Student: The target is a SET domain-containing protein from Brevibacillus: MLRIEYIEGKGRGVIAAKNIKQGTIIERSPVIVIPQNEIPYIFNTVLINYSFSWGSNETAIALGCGSLYNHSYHPNATYYTRIDDMCIVFQALENIQAGQEITIDYGWHPNAFVWE

The starting antibody Fv, numbered sequentially along each chain, is: VH: QVQLQQSDAELVKPGASVKISCKASGYGLRFLGMHWAKQKPEQGLEWIGYILAHLGMLKYNEKFKGKATLTADKSSSTAYMQLNSLTSEDSAVYFCKRIAGEHWGQGTTLTVSS VL: DIQMTQSPASLSVSVGETVTITCRASENAEGLVAWYQQKQGKSPQLLVYAASNLADGVPSRFSGSGSGTQYSLKINSLQSEDFGSYYCQHLWKPPYTFGGGTRLEIK

Tutor: None of these binders has been made or tested, so structures and binding effects alike are predictions.

Student: Writing H: and L: for the binder's heavy and light chains, and no prefix for the target, is the first trial, H:Phe31Ala + H:Ile99Glu, likely to harm binding?

Tutor: Yes, likely very harmful. In the starting design, H:Phe31 rests against Asn49 and H:Ile99 against Phe43, whereas the variant has no reliable binding position. A charge beside the nonpolar Phe43 may be costly, though either substitution could be responsible.

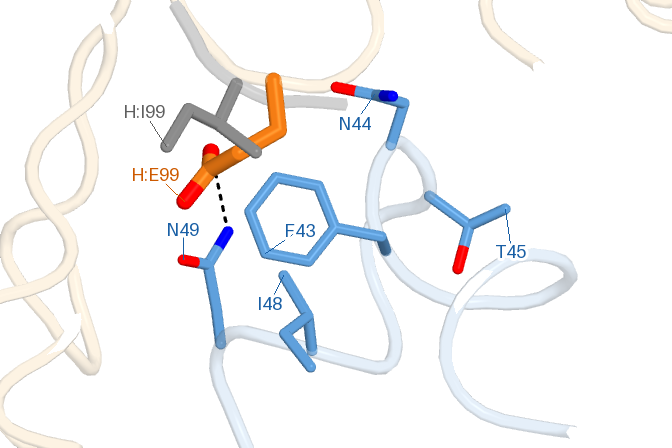
H:Ile99Glu near Phe43, Asn44 and Asn49, with the old side chain gray, the new one orange and target residues blue. Here and below, any dashes link polar atoms that lie close in one sampled model; the text follows the consensus of the predictions, so the two can differ.

Student: Suppose I say H:Gly28Leu + H:Ala53Gly would impair recognition of the target. True?

Tutor: True, recognition is predicted to suffer. H:Leu28 finds no steady partner where glycine grazed Gly11, and H:Gly53 only brushes Trp108 and His109. H:His54 stops packing against Asn49 and Tyr106, and a new salt bridge from H:Lys74 to Asp105 apparently fails to compensate.

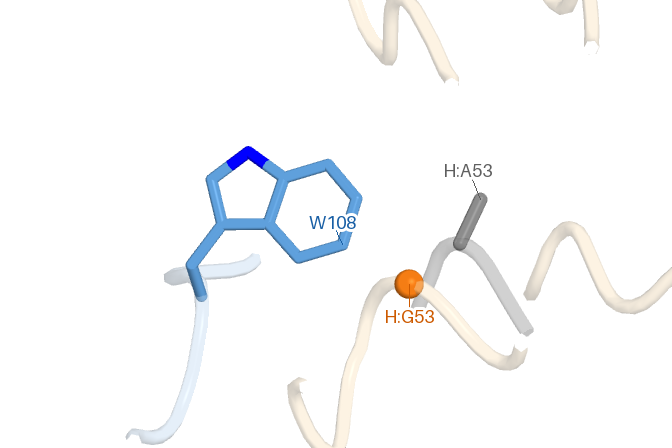
H:Ala53Gly beside the target's Trp108.

Student: Would ordering H:Gly28Arg + H:Gly56Pro give me a better binder than I have now?

Tutor: No, a worse one is expected. The arginine merely grazes Tyr106, and the proline loses glycine's light touch on Trp108 and Phe113. The binder shifts, parting H:Leu52 from Ile48 and L:Lys93 from Pro40. These loops may need glycine's backbone freedom.

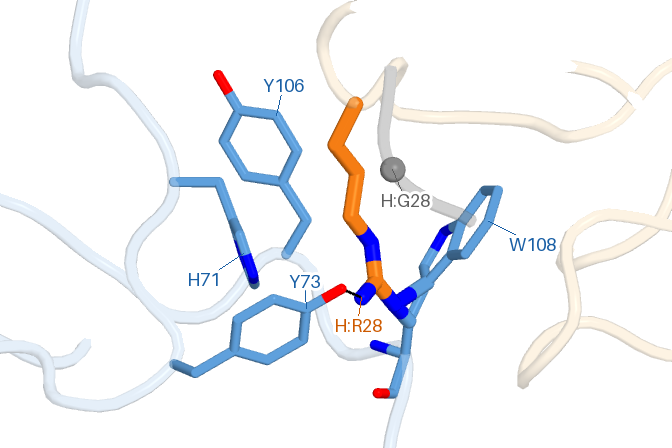
H:Gly28Arg near His71, Tyr106 and Trp108, with the old binder laid onto the new pose.

Student: Can you tell me whether H:Gly28Val + L:Trp92Met damages the interface?

Tutor: Yes, binding likely suffers badly. L:Trp92 lies against Pro40 and Tyr41 beforehand, and no convincing complex emerges afterward. Flexible methionine may be a poor substitute for that broad ring, but H:Gly28 is also replaced again.

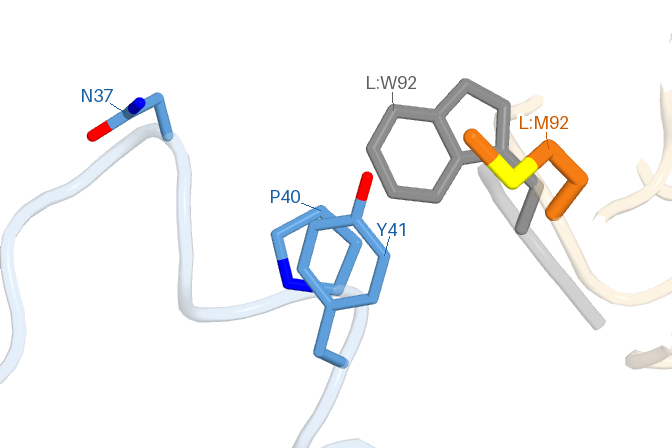
L:Trp92Met near Asn37, Pro40 and Tyr41.

Student: After H:Tyr50Met + L:Leu91Gln, does the binder bind more or less avidly?

Tutor: Far less avidly, by prediction. H:Tyr50 originally meets Phe43 and L:Leu91 meets Asn44, while the variant cannot be placed with confidence. Losing an aromatic partner for Phe43 is one plausible cause.

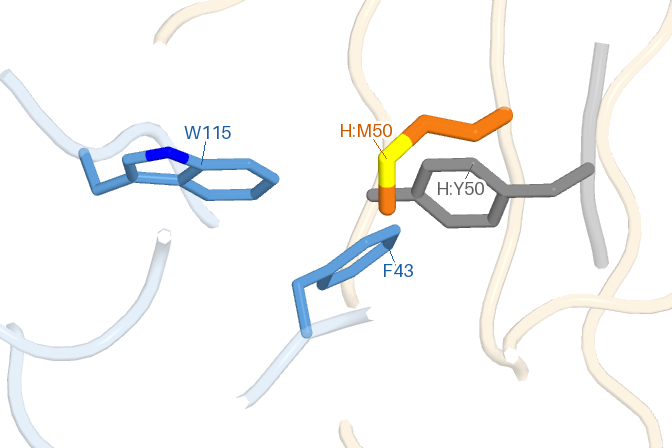
H:Tyr50Met beside Phe43 and Trp115.

Student: Is H:Arg30Ile + H:His35Val likely to be harmful?

Tutor: Yes, likely severely so, with no dependable binding arrangement. H:Arg30 lies along the target's Tyr50 and hydrogen-bonds to Tyr106 and the Ser67 backbone, while H:His35 bonds to Asn44. Neither nonpolar replacement has a side chain that can supply such bonds.

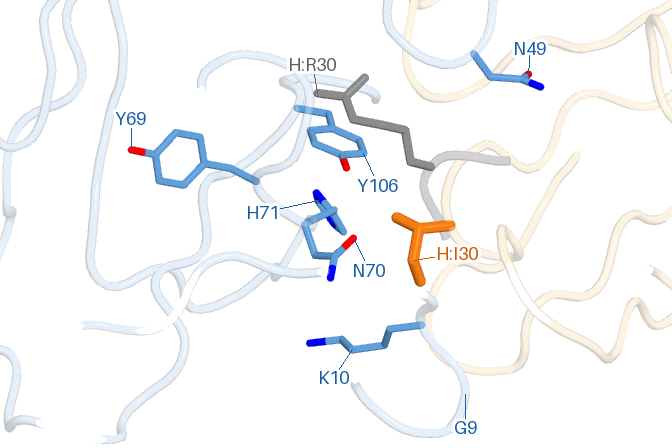
H:Arg30Ile near Asn49, Tyr69 and Tyr106, with the variant laid onto the earlier pose.

Student: H:Phe31Leu + H:Leu52Trp would impair recognition. True?

Tutor: True, modelled recognition declines. H:Leu31 keeps the contact with Asn49, but H:Trp52 trades Phe43 for Asn49 while retaining Ile48. H:His54 loses its Asn49 packing and its bond to the Ile48 backbone, so the bulky tryptophan may be crowding its neighbor.

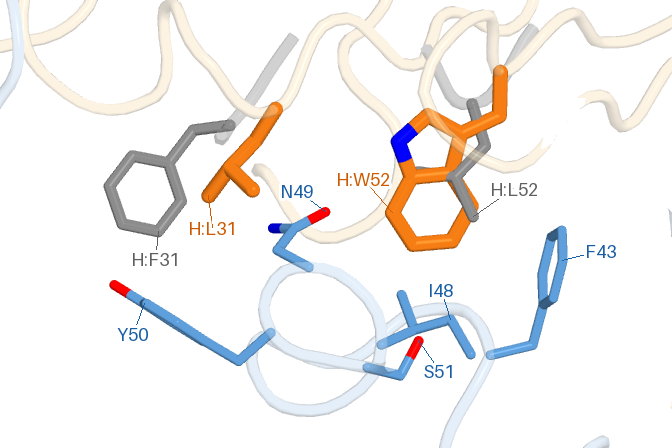
H:Phe31Leu + H:Leu52Trp near Phe43, Ile48 and Asn49.

Student: Would ordering H:Tyr27Asn + H:Ala100Gly get me a better binder?

Tutor: Yes, a better one is predicted, and it replaces the starting design as the current lead. H:Asn27 lightly touches Tyr6 and Gly9 through Gly11, where tyrosine had no steady partner. H:Gly100 only skims Asn44 and Thr45, against which alanine packed, but the adjacent H:Ile99 backbone gains a hydrogen bond to Asn49. Removing a methyl group may let that loop settle.

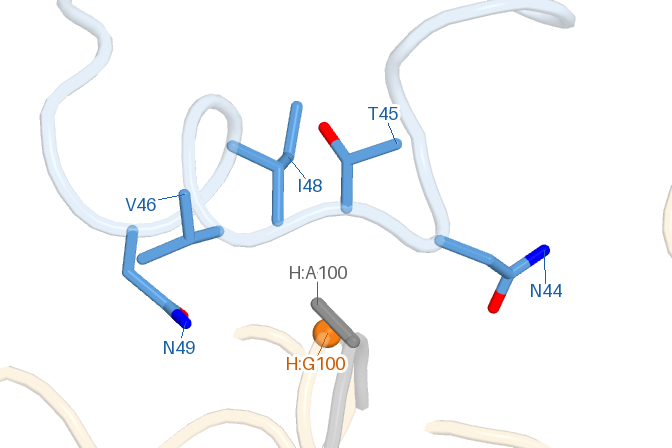
H:Ala100Gly near Asn44, Thr45, Val46 and Asn49.

Student: Could you tell me whether H:Leu29Ser + H:Leu58Ile damages the interface?

Tutor: No, it likely benefits binding, and both substitutions join the current lead. The contacts don't explain why. H:Ser29 grazes Gly9 alone where leucine also reached Lys10 and Asn70, heavy position 58 has no steady partner either way, and some packing elsewhere is lost.

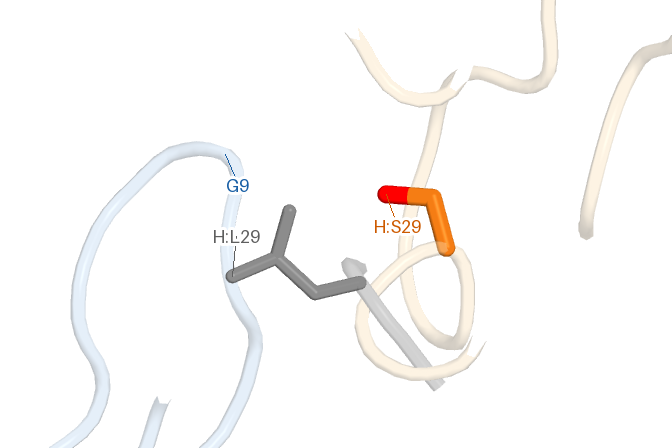
H:Leu29Ser beside Gly9, with the old binder laid onto the new pose.

Student: After H:Leu55Val + L:Tyr96His, is binding more or less avid?

Tutor: Much less avid, the prediction suggests, with no credible complex. In the current lead, H:Leu55 presses against Phe52 and L:Tyr96 against Phe43. Valine is shorter and histidine smaller and more polar, so either may cover its phenylalanine poorly.

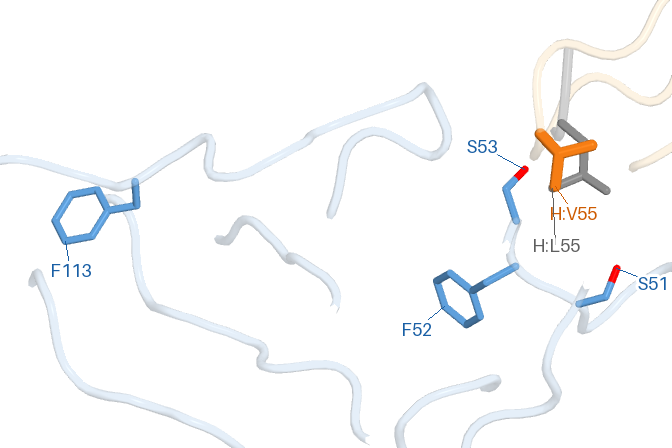
H:Leu55Val near Ser51, Phe52 and Phe113.

Student: Is H:Asn27Phe + H:Gly100Leu likely to hurt binding?

Tutor: Yes, likely a great deal, and the binder's placement becomes uncertain. In the current lead, H:Asn27 hydrogen-bonds to Tyr6, which a phenylalanine side chain cannot do. H:Gly100 sits close to Asn44, Thr45 and Val46, where leucine may not fit.

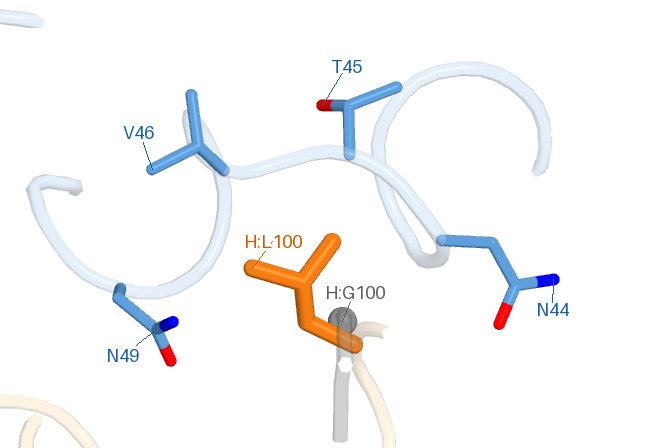
H:Gly100Leu near Asn44, Thr45, Val46 and Asn49.

Student: H:Asn27Tyr + H:Ala53Ser would impair recognition of the target. Is that true?

Tutor: Not true; predicted recognition stays about the same, and the current lead is kept. H:Tyr27 gives up the bond to Tyr6 and only brushes Gly9 through Gly11, while H:Ser53 loses alanine's faint contact with Trp108. Since a ring seems tolerable in place of H:Asn27, H:Gly100Leu becomes the likelier culprit in the previous trial.

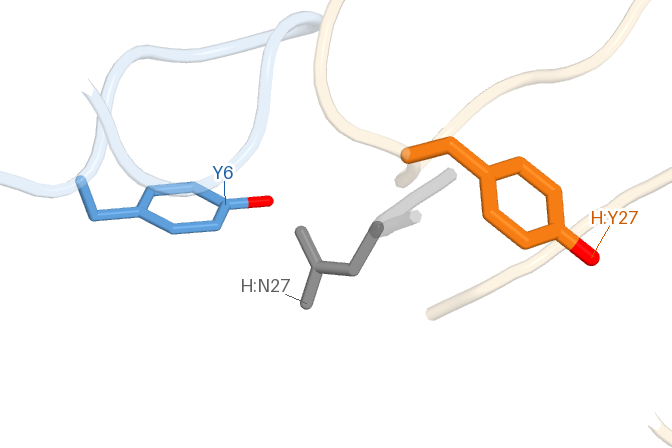
H:Asn27Tyr beside the target's Tyr6.

Student: If I order H:Phe31Gly + L:Tyr96Phe, do I get a better binder?

Tutor: Yes, a better one is expected, and it becomes the current lead. H:Gly31 replaces ring packing against Asn49 with a hydrogen bond between their backbones. L:Phe96 keeps Phe43 and adds Trp115, to which H:Tyr50 now hydrogen-bonds. Glycine may allow a closer approach, and dropping the hydroxyl may suit the aromatic patch, but neither substitution is tried alone.

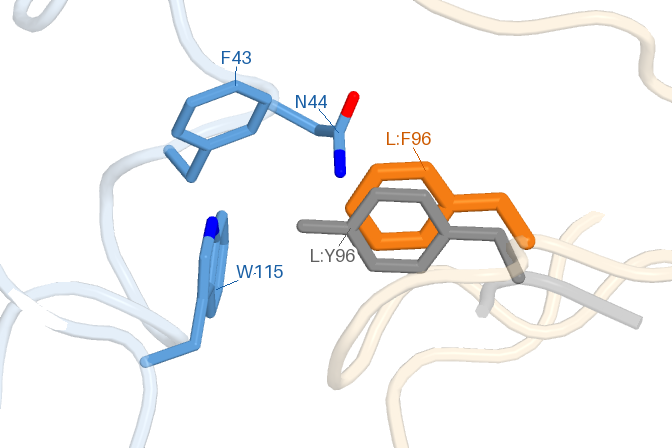
L:Tyr96Phe near Phe43, Asn44 and Trp115.

Student: Can you say whether H:Gly31Ala + H:Tyr50Ser damages the interface?

Tutor: Yes, binding likely suffers. H:Ala31 rests against Asn49 but lacks glycine's backbone bond. H:Ser50 has no steady partner, whereas tyrosine lies against Phe43 and Trp115 and bonds to the latter. Serine is probably too short to reach them, and either loss could matter.

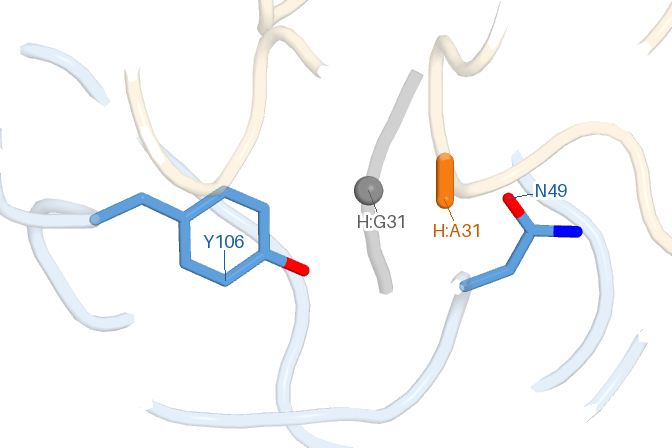
H:Gly31Ala near Asn49 and Tyr106.

Student: After H:Arg30Gly + H:His54Tyr, is the target bound more or less avidly?

Tutor: Far less avidly in the prediction, which yields no trustworthy complex. In the current lead, H:Arg30 lies among the target's Tyr50, Phe52, Ser67 and Tyr106, and H:His54 hydrogen-bonds to Ser51 and the Ile48 backbone. Glycine removes that long arginine side chain, and the larger tyrosine probably cannot reproduce histidine's bonding geometry.

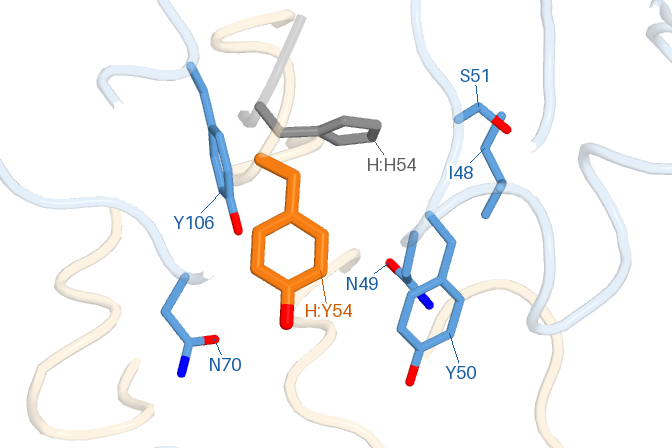
H:His54Tyr near Ile48, Asn49, Ser51 and Tyr106.

Student: Is H:His54Ile + L:Lys93Ile likely to be harmful to binding?

Tutor: Yes, likely harmful. H:Ile54 still touches Tyr106 but loses Asn49 and the hydrogen bonds to Ile48 and Ser51. L:Ile93 keeps Pro40 but gives up lysine's packing and bond with Trp115, which also parts from L:Phe96. Nonpolar contact alone seems insufficient at one or both sites.

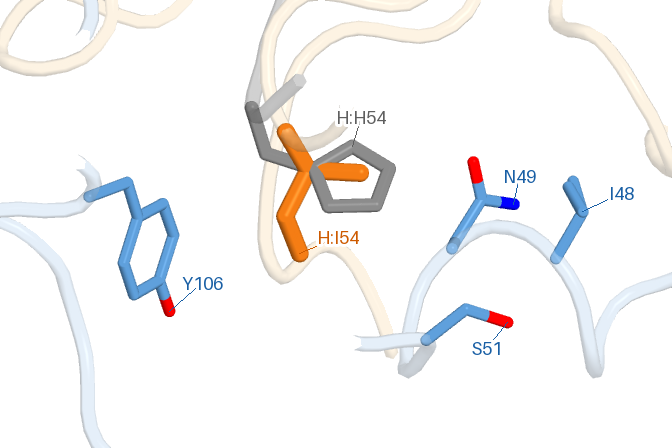
H:His54Ile near Ile48, Asn49, Ser51 and Tyr106.

Student: Suppose I claim H:Gly33Asp + L:Leu32Ser would impair recognition. True?

Tutor: True, predicted recognition falls sharply, and the binder finds no settled position. Beforehand, H:Gly33 just reaches Asn49 and L:Leu32 leans on Tyr41. Aspartate may force bulk and charge into a tight space, while serine offers the Tyr41 ring little nonpolar surface.

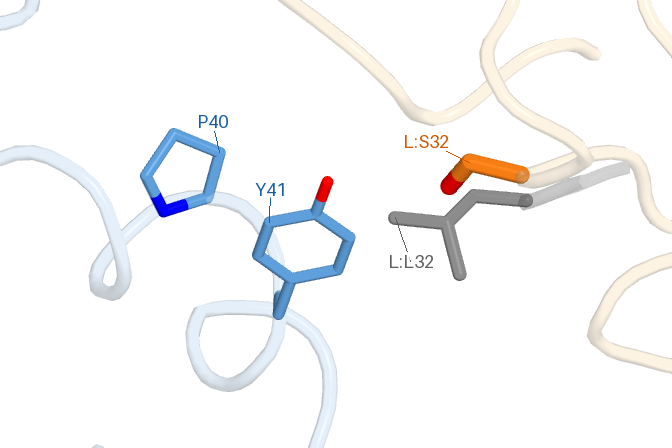
L:Leu32Ser near Pro40 and Tyr41, with the variant laid onto the earlier pose.

Student: Would ordering L:Leu91Asn + L:Trp92Phe improve on what I have?

Tutor: No, a much worse binder is predicted. L:Asn91 preserves both the packing and the backbone bond with Asn44, but L:Phe92 holds only Pro40 and loses Tyr41. The bonds from H:His35 to Asn44 and H:Tyr50 to Trp115 also disappear, apparently outweighing a new backbone bond between H:Gly100 and Val46. As with methionine, a smaller replacement for L:Trp92 may be unable to span both partners.

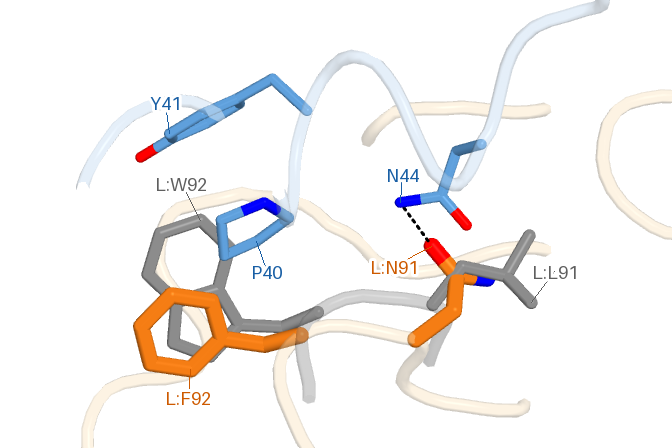
L:Leu91Asn + L:Trp92Phe near Pro40, Tyr41 and Asn44.

Student: Which design comes out best overall?

Tutor: The current lead, carrying H:Tyr27Asn + H:Leu29Ser + H:Phe31Gly + H:Leu58Ile + H:Ala100Gly + L:Tyr96Phe. It is predicted to be far better than the start, with a confidently modelled interface. Its sequence is: VH: QVQLQQSDAELVKPGASVKISCKASGNGSRGLGMHWAKQKPEQGLEWIGYILAHLGMIKYNEKFKGKATLTADKSSSTAYMQLNSLTSEDSAVYFCKRIGGEHWGQGTTLTVSS VL: DIQMTQSPASLSVSVGETVTITCRASENAEGLVAWYQQKQGKSPQLLVYAASNLADGVPSRFSGSGSGTQYSLKINSLQSEDFGSYYCQHLWKPPFTFGGGTRLEIK

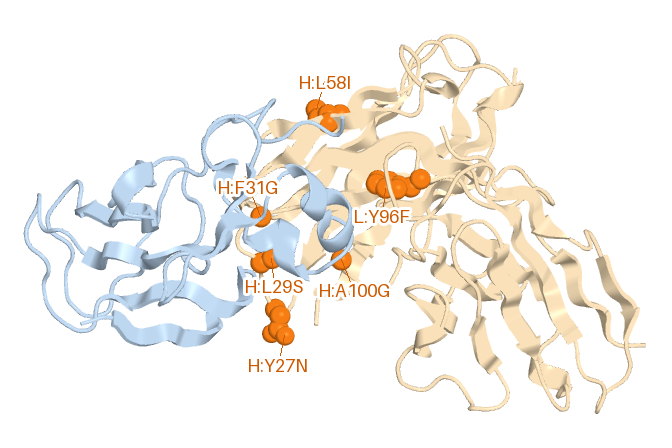
The whole final complex, with the target pale blue, the binder pale orange and side chains that differ from the start as orange spheres.

Student: So what does this target want from a binder?

Tutor: The predictions favor nonpolar and aromatic cover for its rings. H:Tyr50, H:Leu52, H:Ile99 and L:Phe96 surround Phe43, with the two aromatics also meeting Trp115. L:Trp92 and L:Leu32 cover Tyr41, and H:Leu55 meets Phe52.

They also favor well-placed hydrogen bonds: H:Arg30 and H:His54 around Ser51, H:His35 at Asn44, and L:Lys93 at the Trp115 backbone. Near Asn49, small residues seem best, with H:Gly31 and H:Gly100 perhaps letting the binder's backbone come close enough to bond.

Because substitutions come in pairs, individual blame remains an inference. Still, the predictions argue against adding bulk at H:Gly28, H:Leu52 or H:Gly100, putting acids at H:Gly33 or H:Ile99, shrinking H:Tyr50 or L:Trp92, and trading those hydrogen-bonding side chains for nonpolar ones.